Q: What is the target, and where is the site?

A: It is a Streptomyces 4'-phosphopantetheinyl transferase, a type of enzyme that activates carrier proteins. The site spans helices, strands and loops, mixing charged and hydrophobic side chains. All structures and outcomes here are computed; none has been measured.

Q: The target sequence is: MRPPRPGPPGPLPDPAAPGPTGTPAWPPGITGSITHCDGYRAAAVAHTADLPHLGIDAEPHAPLPPAVRDGITTPAERSHLQDLAATHPDVPWDRLLFSAKESVYKTCAPLAPRPLQFEDAEITFSPTARTFTAHLLLPWPAGVPAPVALGRWHTSHGILLTAAALPRPA

The starting binder, a nanobody, is: QVQLVESGGGLVQAGGSLRLSCAASGSISSIRVMGWYRQAPGKERELVAAIRTGYGLTYYADSVKGRFTISRDNAKNTVYLQMNSLKPEDTAVYYCAAGEYGFEFDYWGQGTQVTVSS

The two are predicted to dock like this:
């Protein structure tokens, strides 16, 4: 599947207007996320009733500097990335993990009890399904189960793309 | 293109505090990360702290966690580094840096000297 890009403009309005701080201000009933990298631009939108929380992120297809990698990973993630690199060496898993955490952060920041840090999420990738899960390691508000964010990832044309969402409670 | 102007460096006694500022100007719409590097004499440059411009995800080097705080004023495109409980080993030239993605920094300030005396 081709990476998403805006189709030719139709009569549909632009749903992403910047707010006072430069973040998008979406119309009522619309949840969305925008990203760009190296001239690539993407947006994801959903009806809030179907998908109240989502986030996307685009990154270049290149590894992270090694010193930075250790500062953004948990020990379990470092072991997981080593296994992935051994079996799928063509993916820069450390950069993809960074992108996945950015997507998760965008999805979860409105709900978090404090500003999120990289170690507040623990990512597990499926290389064949092109998915990931994220366990959020924060103390959540009383009566709210610790959520598991679900994600997908893609590589195309020198870009890594991730998307994350929180499923609605049943 | 992008210009980064640091301020707030100086001389301070150990245990004291300083606040560094970095104002970004020019073609800044693509900037997604800002941060601070430092370089002490005889040492390699190291990333001290960084902040993503959107939702404010932060990174800190282990040597400064709990003592330094990075923050951003979105309206002014300015990033701050509050440095508390300063130690002589924090003595360095501090450089503001900015980039589009990840922790890759394409734009650099001129640097500001921080000297912590015992």
């Amino acid at each position: 599947m081709r990476p998403p890009r805006p189709g030719p403009p139709g009569p549909l309005p632009d749903p992403a207007a910047p707010g006072p701080t430069g973040t998008p201000a979406w119309p009522p009933g619309i949840t969305g996320s925008i990203t760009h990298c190296d001239g690539y631009r993407a947006a994801a939108v959903a009806h809030t009733a179907d998908l109240p929380h989502l986030g996307i992120d685009a990154e270049p297809h290149a590894p992270l500097p090694p010193a930075v990698r250790d500062g953004i990973t948990t020990p379990a993630e470092r072991s997981h990335l080593q296994d992935l690199a051994a079996t799928h060496p063509d993916v820069p898993w450390d950069r993809l993990l960074f992108s996945a955490k950015e997507s998760v952060y965008k999805t979860c920041a409105p709900l978090a009890p404090r500003p999120l840090q990289f170690e507040d999420a623990e990512i597990t990738f499926s290389p064949t399904a092109r998915t990931f899960t994220a366990h959020l390691l924060l103390p959540w508000p009383a009566g709210v189960p610790a959520p598991v964010a679900l994600g997908r990832w893609h590589t195309s044309h020198g870009i890594l793309l991730t998307a994350a969402a929180l499923p609605r409670p049943a | 293109q992008v210009q980064l102007v640091e301020s707030g460096g100086g001389l301070v006694q150990a245990g004291g505090s300083l606040r560094l500022s970095c104002a970004a100007s020019g073609s800044i719409s693509s900037i997604r990360v800002m941060g601070w590097y430092r370089q002490a004499p005889g040492k390699e440059r190291e990333l001290v702290a960084a902040i993503r411009t959107g939702y404010g995800l932060t990174y800190y080097a282990d040597s400064v966690k709990g003592r330094f705080t990075i923050s951003r004023d979105n309206a002014k495109n300015t990033v701050y580094l509050q440095m508390n409980s300063l130690k002589p080993e924090d003595t360095a030239v501090y450089y503001c840096a900015a980039g589009e993605y990840g922790f890759e920094f394409d734009y650099w300030g001129q640097g500001t000297q921080v000297t912590v005396s015992s």

How do they meet?

A: Mainly through the binder's CDR2 and CDR3 loops. Numbering is sequential along each chain, without an antibody scheme.

Q: Can Y101V, in CDR3, out-bind the starting design?

A: No, it is predicted to tie. Tyrosine rests against the target's C37 and P60, while valine reaches only P60. The ring's extra contact seems to add little.

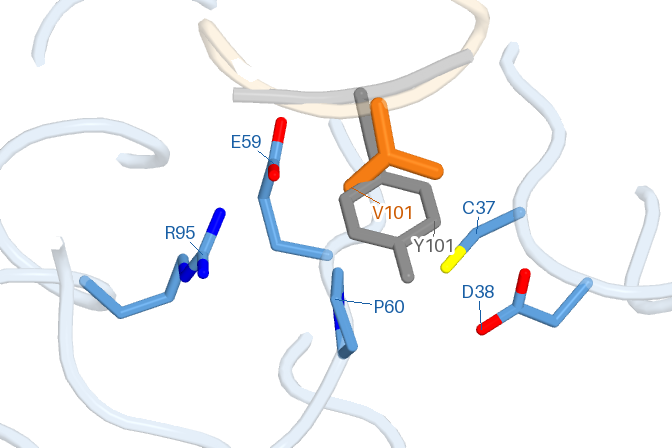
Y101V beside the target's C37 and P60, with the old side chain gray, the new one orange and target residues blue. These views use one predicted model apiece and draw its polar contacts as dashes; only those that persist from model to model count as bonds in the text.

Q: Does G54E/Y101W damage binding?

A: It doesn't; predicted binding improves. In CDR2, glutamate gives position 54, previously without steady contact, a salt bridge to the target's K106. Tryptophan lies against the target's P60, and the binder's T58 gains a backbone hydrogen bond to the target's L116. Either edit could be responsible, and both carry forward.

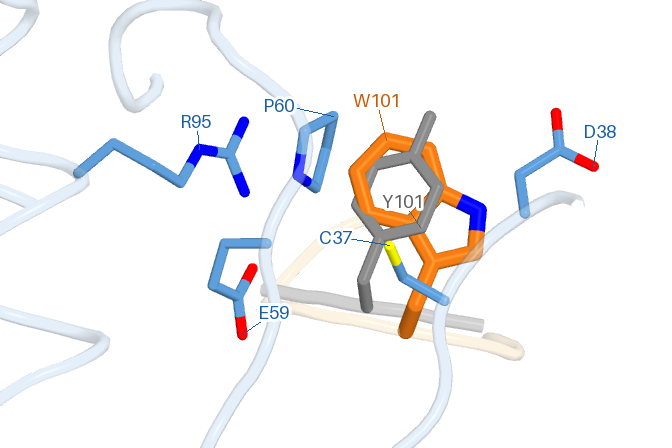
Y101W near the target's C37, E59 and P60.

Q: In the model, does R52T, in CDR2, tighten or loosen the complex?

A: It tightens it, and is kept. Threonine replaces arginine's salt bridge to the target's E102 with a hydrogen bond and still touches F98. The binder's Y59, W101 and G102 gain contacts, though L57, T58 and K65 lose some. The shorter side chain may let the loops settle more snugly.

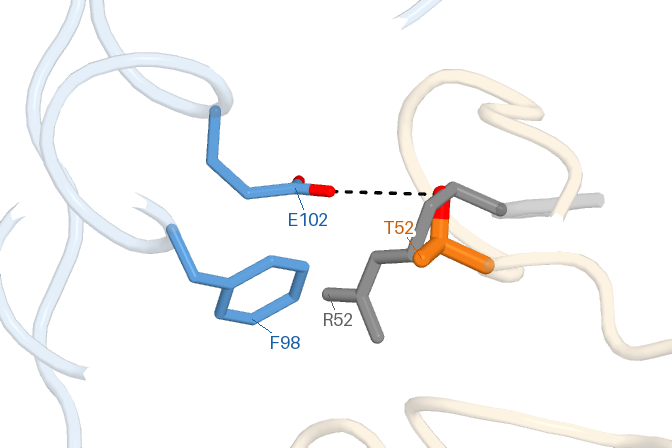
R52T beside the target's F98 and E102.

Q: Can T52R/T58A out-bind the best design so far?

A: No, the prediction falls short. Arginine regains its salt bridge to the target's E102, and residue 58, which only grazed the target's F118, makes a backbone hydrogen bond to L116. But the binder's G102 loses its bond to the target's R95. Arginine is the likelier cause, given the previous trial.

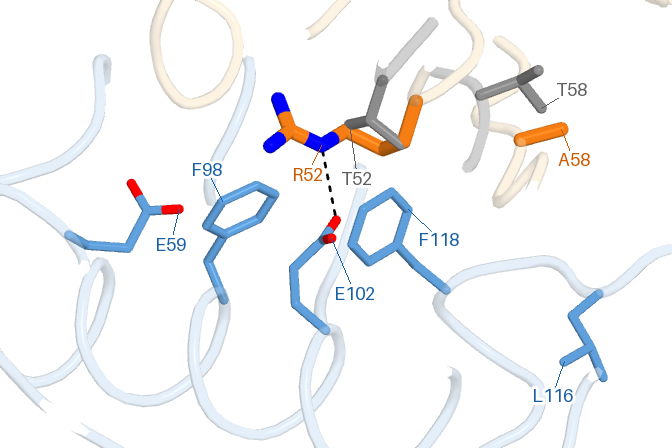
T52R/T58A near the target's F98, E102, L116 and F118.

Q: Does T52Y/L57G, both in CDR2, harm binding?

A: It does; predicted binding suffers badly. Tyrosine touches the target's F98 and E102 but lacks threonine's hydrogen bond. Glycine bonds to E102 through its backbone, yet gives up leucine's packing against the target's Y105, Q117 and F118. Crowding at 52, a hollow at 57, or both could explain it.

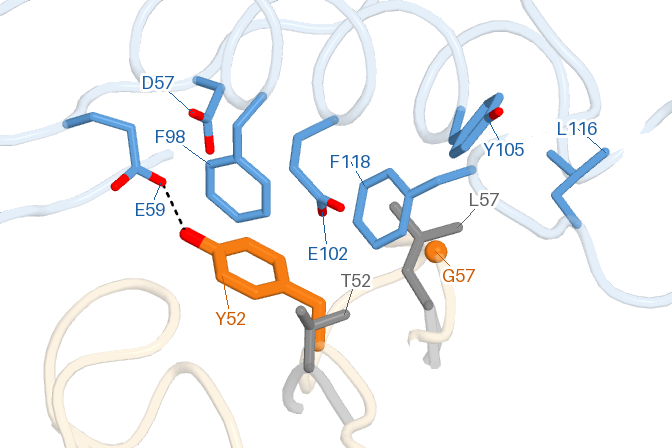
T52Y/L57G among the target's F98, E102, Y105 and F118.

Q: Does Y55M, in CDR2, tighten or loosen the modelled complex?

A: It tightens it, and carries forward. Tyrosine touched the target's Y105, A109 and L116, hydrogen-bonding to the L116 backbone. Methionine lies against Y105 and K106, and the binder's L57 regains contact with L116. A flexible, nonpolar chain may fit here better than a rigid ring.

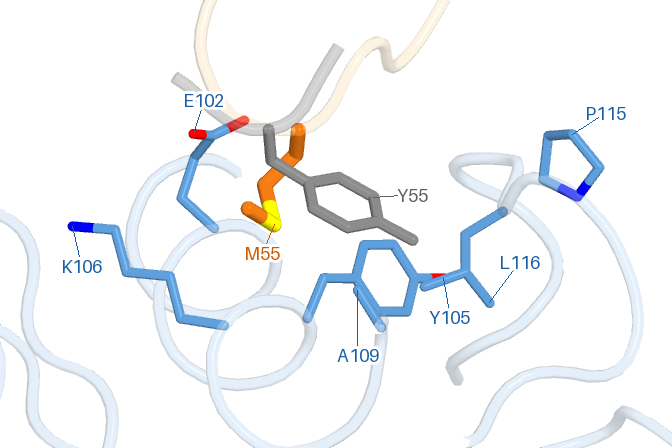
Y55M near the target's Y105, K106, A109 and L116.

Q: Can M55I beat the best design so far?

A: No, the model gives a tie, so methionine stays. Isoleucine keeps the contacts with the target's Y105 and K106 and adds L116. Either aliphatic side chain appears adequate.

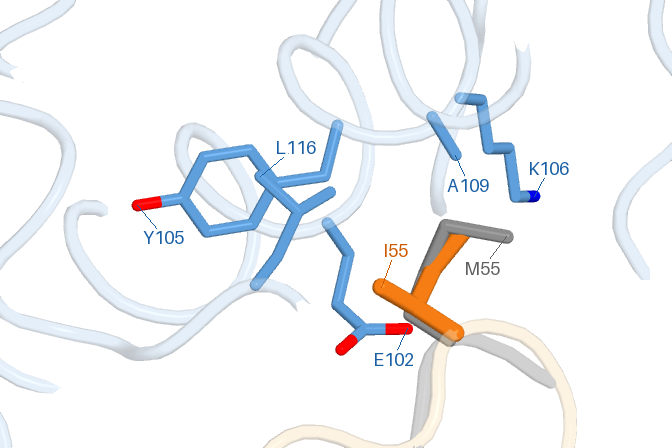
M55I beside the target's Y105, K106 and L116.

Q: Is T52S/W101Y damaging?

A: It is; predicted binding drops sharply. Serine hydrogen-bonds to the target's E102 but loses threonine's contact with F98. Tryptophan by now covers the target's C37, D38, A58, E59, P60 and I159, whereas tyrosine keeps only C37, D38 and P60. Both edits shed packing, so neither can be singled out.

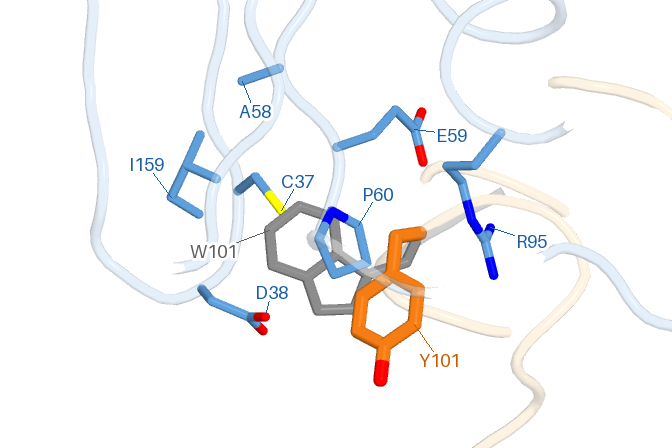
W101Y near the target's C37, D38, P60 and I159.

Q: Does E100Y, in CDR3, tighten or loosen the complex?

A: Neither; the prediction is about level, and the edit is dropped. Neither residue contacts the target steadily, which probably explains the indifference.

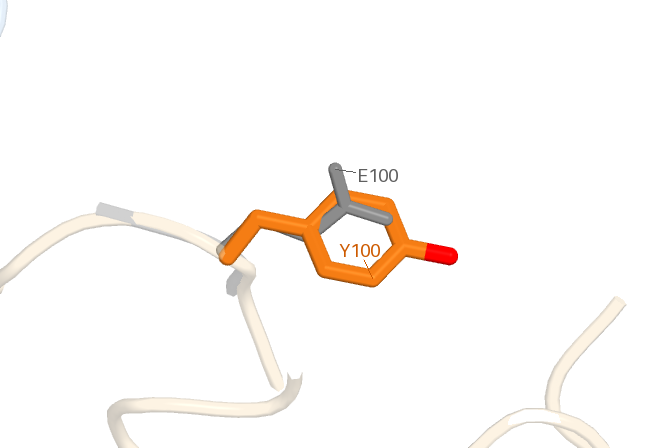
E100Y, with no target residue close enough to draw.

Q: Can L57K/W101S outdo the best design so far?

A: No, it is predicted to fall short. Lysine keeps leucine's contacts with the target's Y105, Q117 and F118 but loses L116. Serine retains only the target's P60 from tryptophan's broad patch. New hydrogen bonds from the binder's R32, M55 and T58 apparently cannot make up for the lost packing.

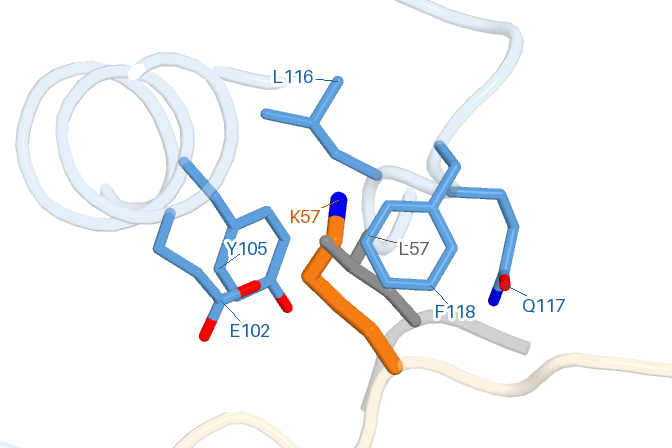
L57K beside the target's Y105, L116, Q117 and F118.

Q: Does F103L, in CDR3, hurt binding?

A: It does; predicted binding suffers. Phenylalanine nestles among the target's L64, V68, F98 and F118. Leucine keeps V68 and F98 and reaches I72, but loses L64 and F118, while the binder's W101 loses the target's I159. Leucine seems to fill this hydrophobic pocket less well.

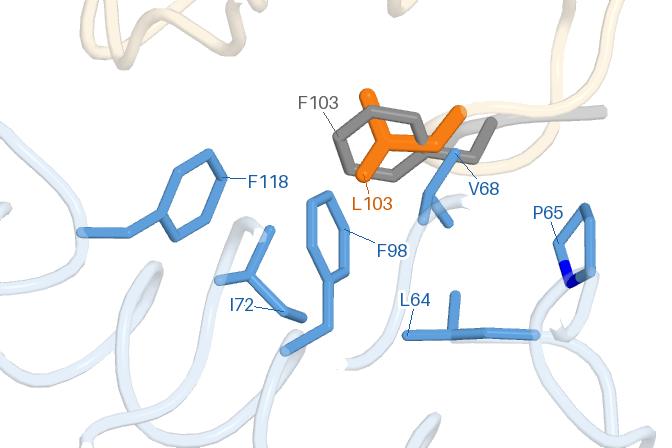
F103L among the target's L64, V68, I72, F98 and F118.

Q: In the model, does T52V/F103Y tighten or loosen the complex?

A: It loosens it greatly, and no reliable binding arrangement emerges, so the new contacts are unknown. Valine removes a hydroxyl near the target's F98 and E102, while tyrosine adds one to a ring that occupied a hydrophobic pocket. Either might be costly.

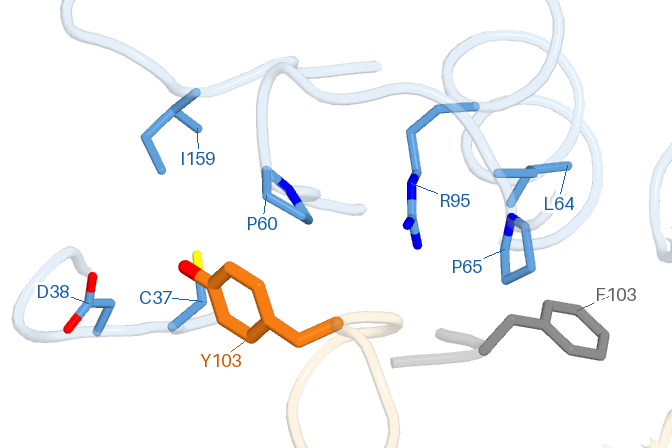
F103Y laid onto the earlier design's pose, near the target's P60, L64, P65 and R95.

Q: Can V33I, in CDR1, out-bind the best design so far?

A: No, it ties in the prediction, so valine stays. Neither residue touches the target steadily. The binder's F103 gains contact with the target's I72, without evident benefit.

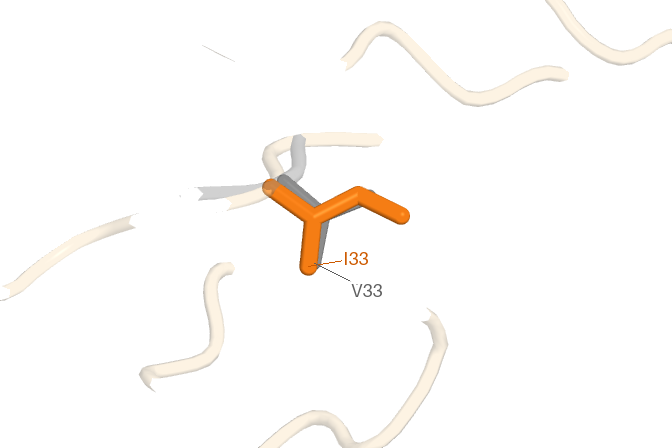
V33I, with no target residue near enough to show.

Q: Does T58A alone damage binding?

A: It doesn't; predicted binding is stable, though threonine is retained. Its hydrogen bond to the target's Q117 looks dispensable, since alanine merely brushes F118. That fits arginine being the problem in T52R/T58A.

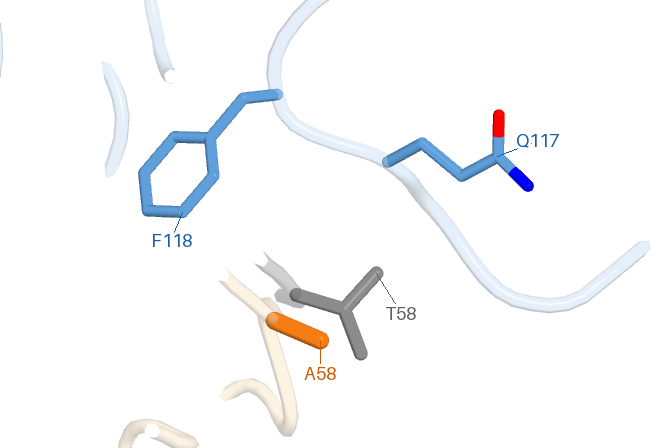
T58A beside the target's Q117 and F118.

Q: Does L57I/F103V tighten or loosen the modelled complex?

A: It loosens it greatly. Isoleucine touches the same target residues as leucine, but valine loses the target's F118, and the binder's R32, T52 and E54 also lose contacts. An underfilled pocket at 103 would agree with F103L, though isoleucine may contribute.

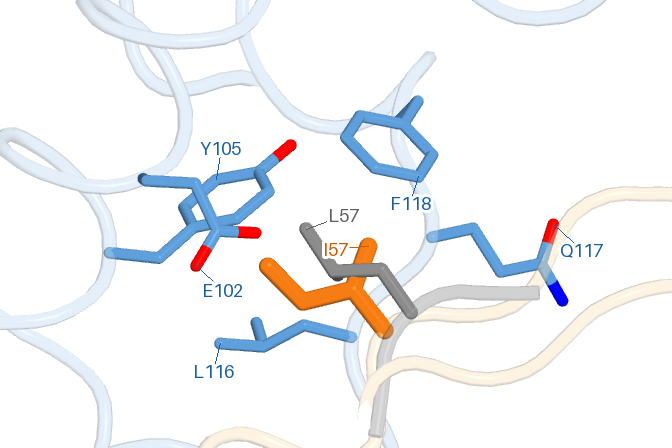
L57I beside the target's Y105, L116, Q117 and F118.

Q: Can F103W surpass the best design so far?

A: No, the prediction falls short. Tryptophan keeps the target's L64, V68 and F98 but trades F118 for P65. The binder's W101 and G102 lose their contacts with the target's E59, and W101 also loses I159, despite gaining a bond to R95. The larger ring may displace the loop.

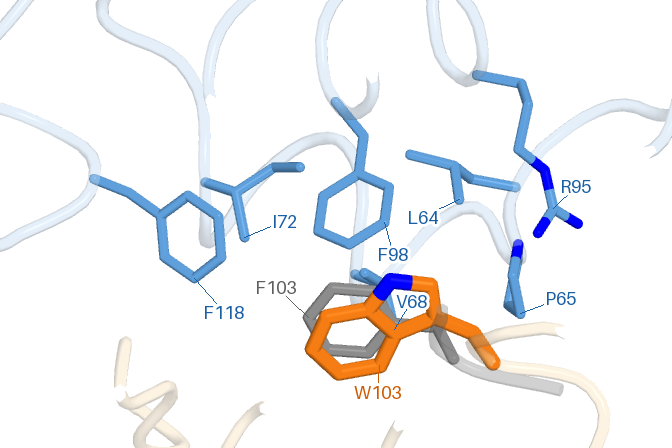
F103W among the target's L64, P65, V68, F98 and F118.

Q: Which design is best overall?

A: The one carrying R52T/G54E/Y55M/Y101W, predicted to bind far better than the start, with a confidently modelled interface. Its sequence is: QVQLVESGGGLVQAGGSLRLSCAASGSISSIRVMGWYRQAPGKERELVAAITTEMGLTYYADSVKGRFTISRDNAKNTVYLQMNSLKPEDTAVYYCAAGEWGFEFDYWGQGTQVTVSS

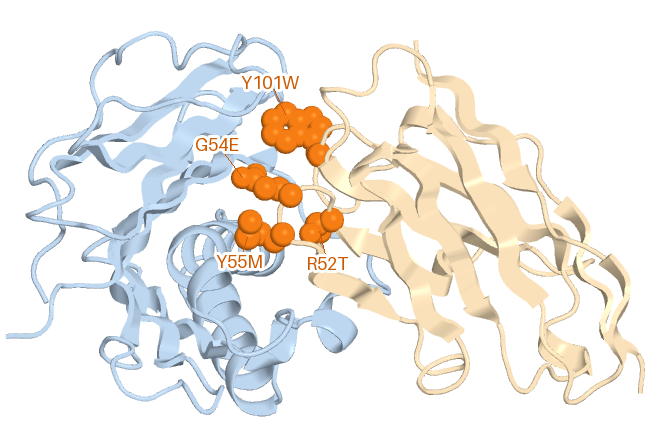
The whole final complex, target pale blue and binder pale orange, with changed side chains as orange spheres.

Q: What does this target want from a binder?

A: In CDR3, the predictions favor phenylalanine at 103, filling the pocket of the target's L64, V68, F98 and F118. They also favor tryptophan at 101, spread over the target's C37, P60 and I159, though it was never varied alone.

In CDR2, they favor compact threonine at 52 against the target's F98, and methionine or isoleucine at 55 against Y105 and K106. Leucine at 57 covers the target's Y105, L116 and F118, and glutamate at 54 pairs with K106, but neither contribution is isolated.

The binder's R32 forms salt bridges with the target's D57 and E59, its E104 pairs with the target's R95, and its G102 backbone bonds to E59 and R95; these positions are untested. The edits at binder positions 33, 58 and 100 matter little alone.

The predictions argue against smaller or larger replacements at 103, arginine at 52 and tyrosine at 55. Here, close fit appears to count for more than an extra salt bridge or hydrogen bond.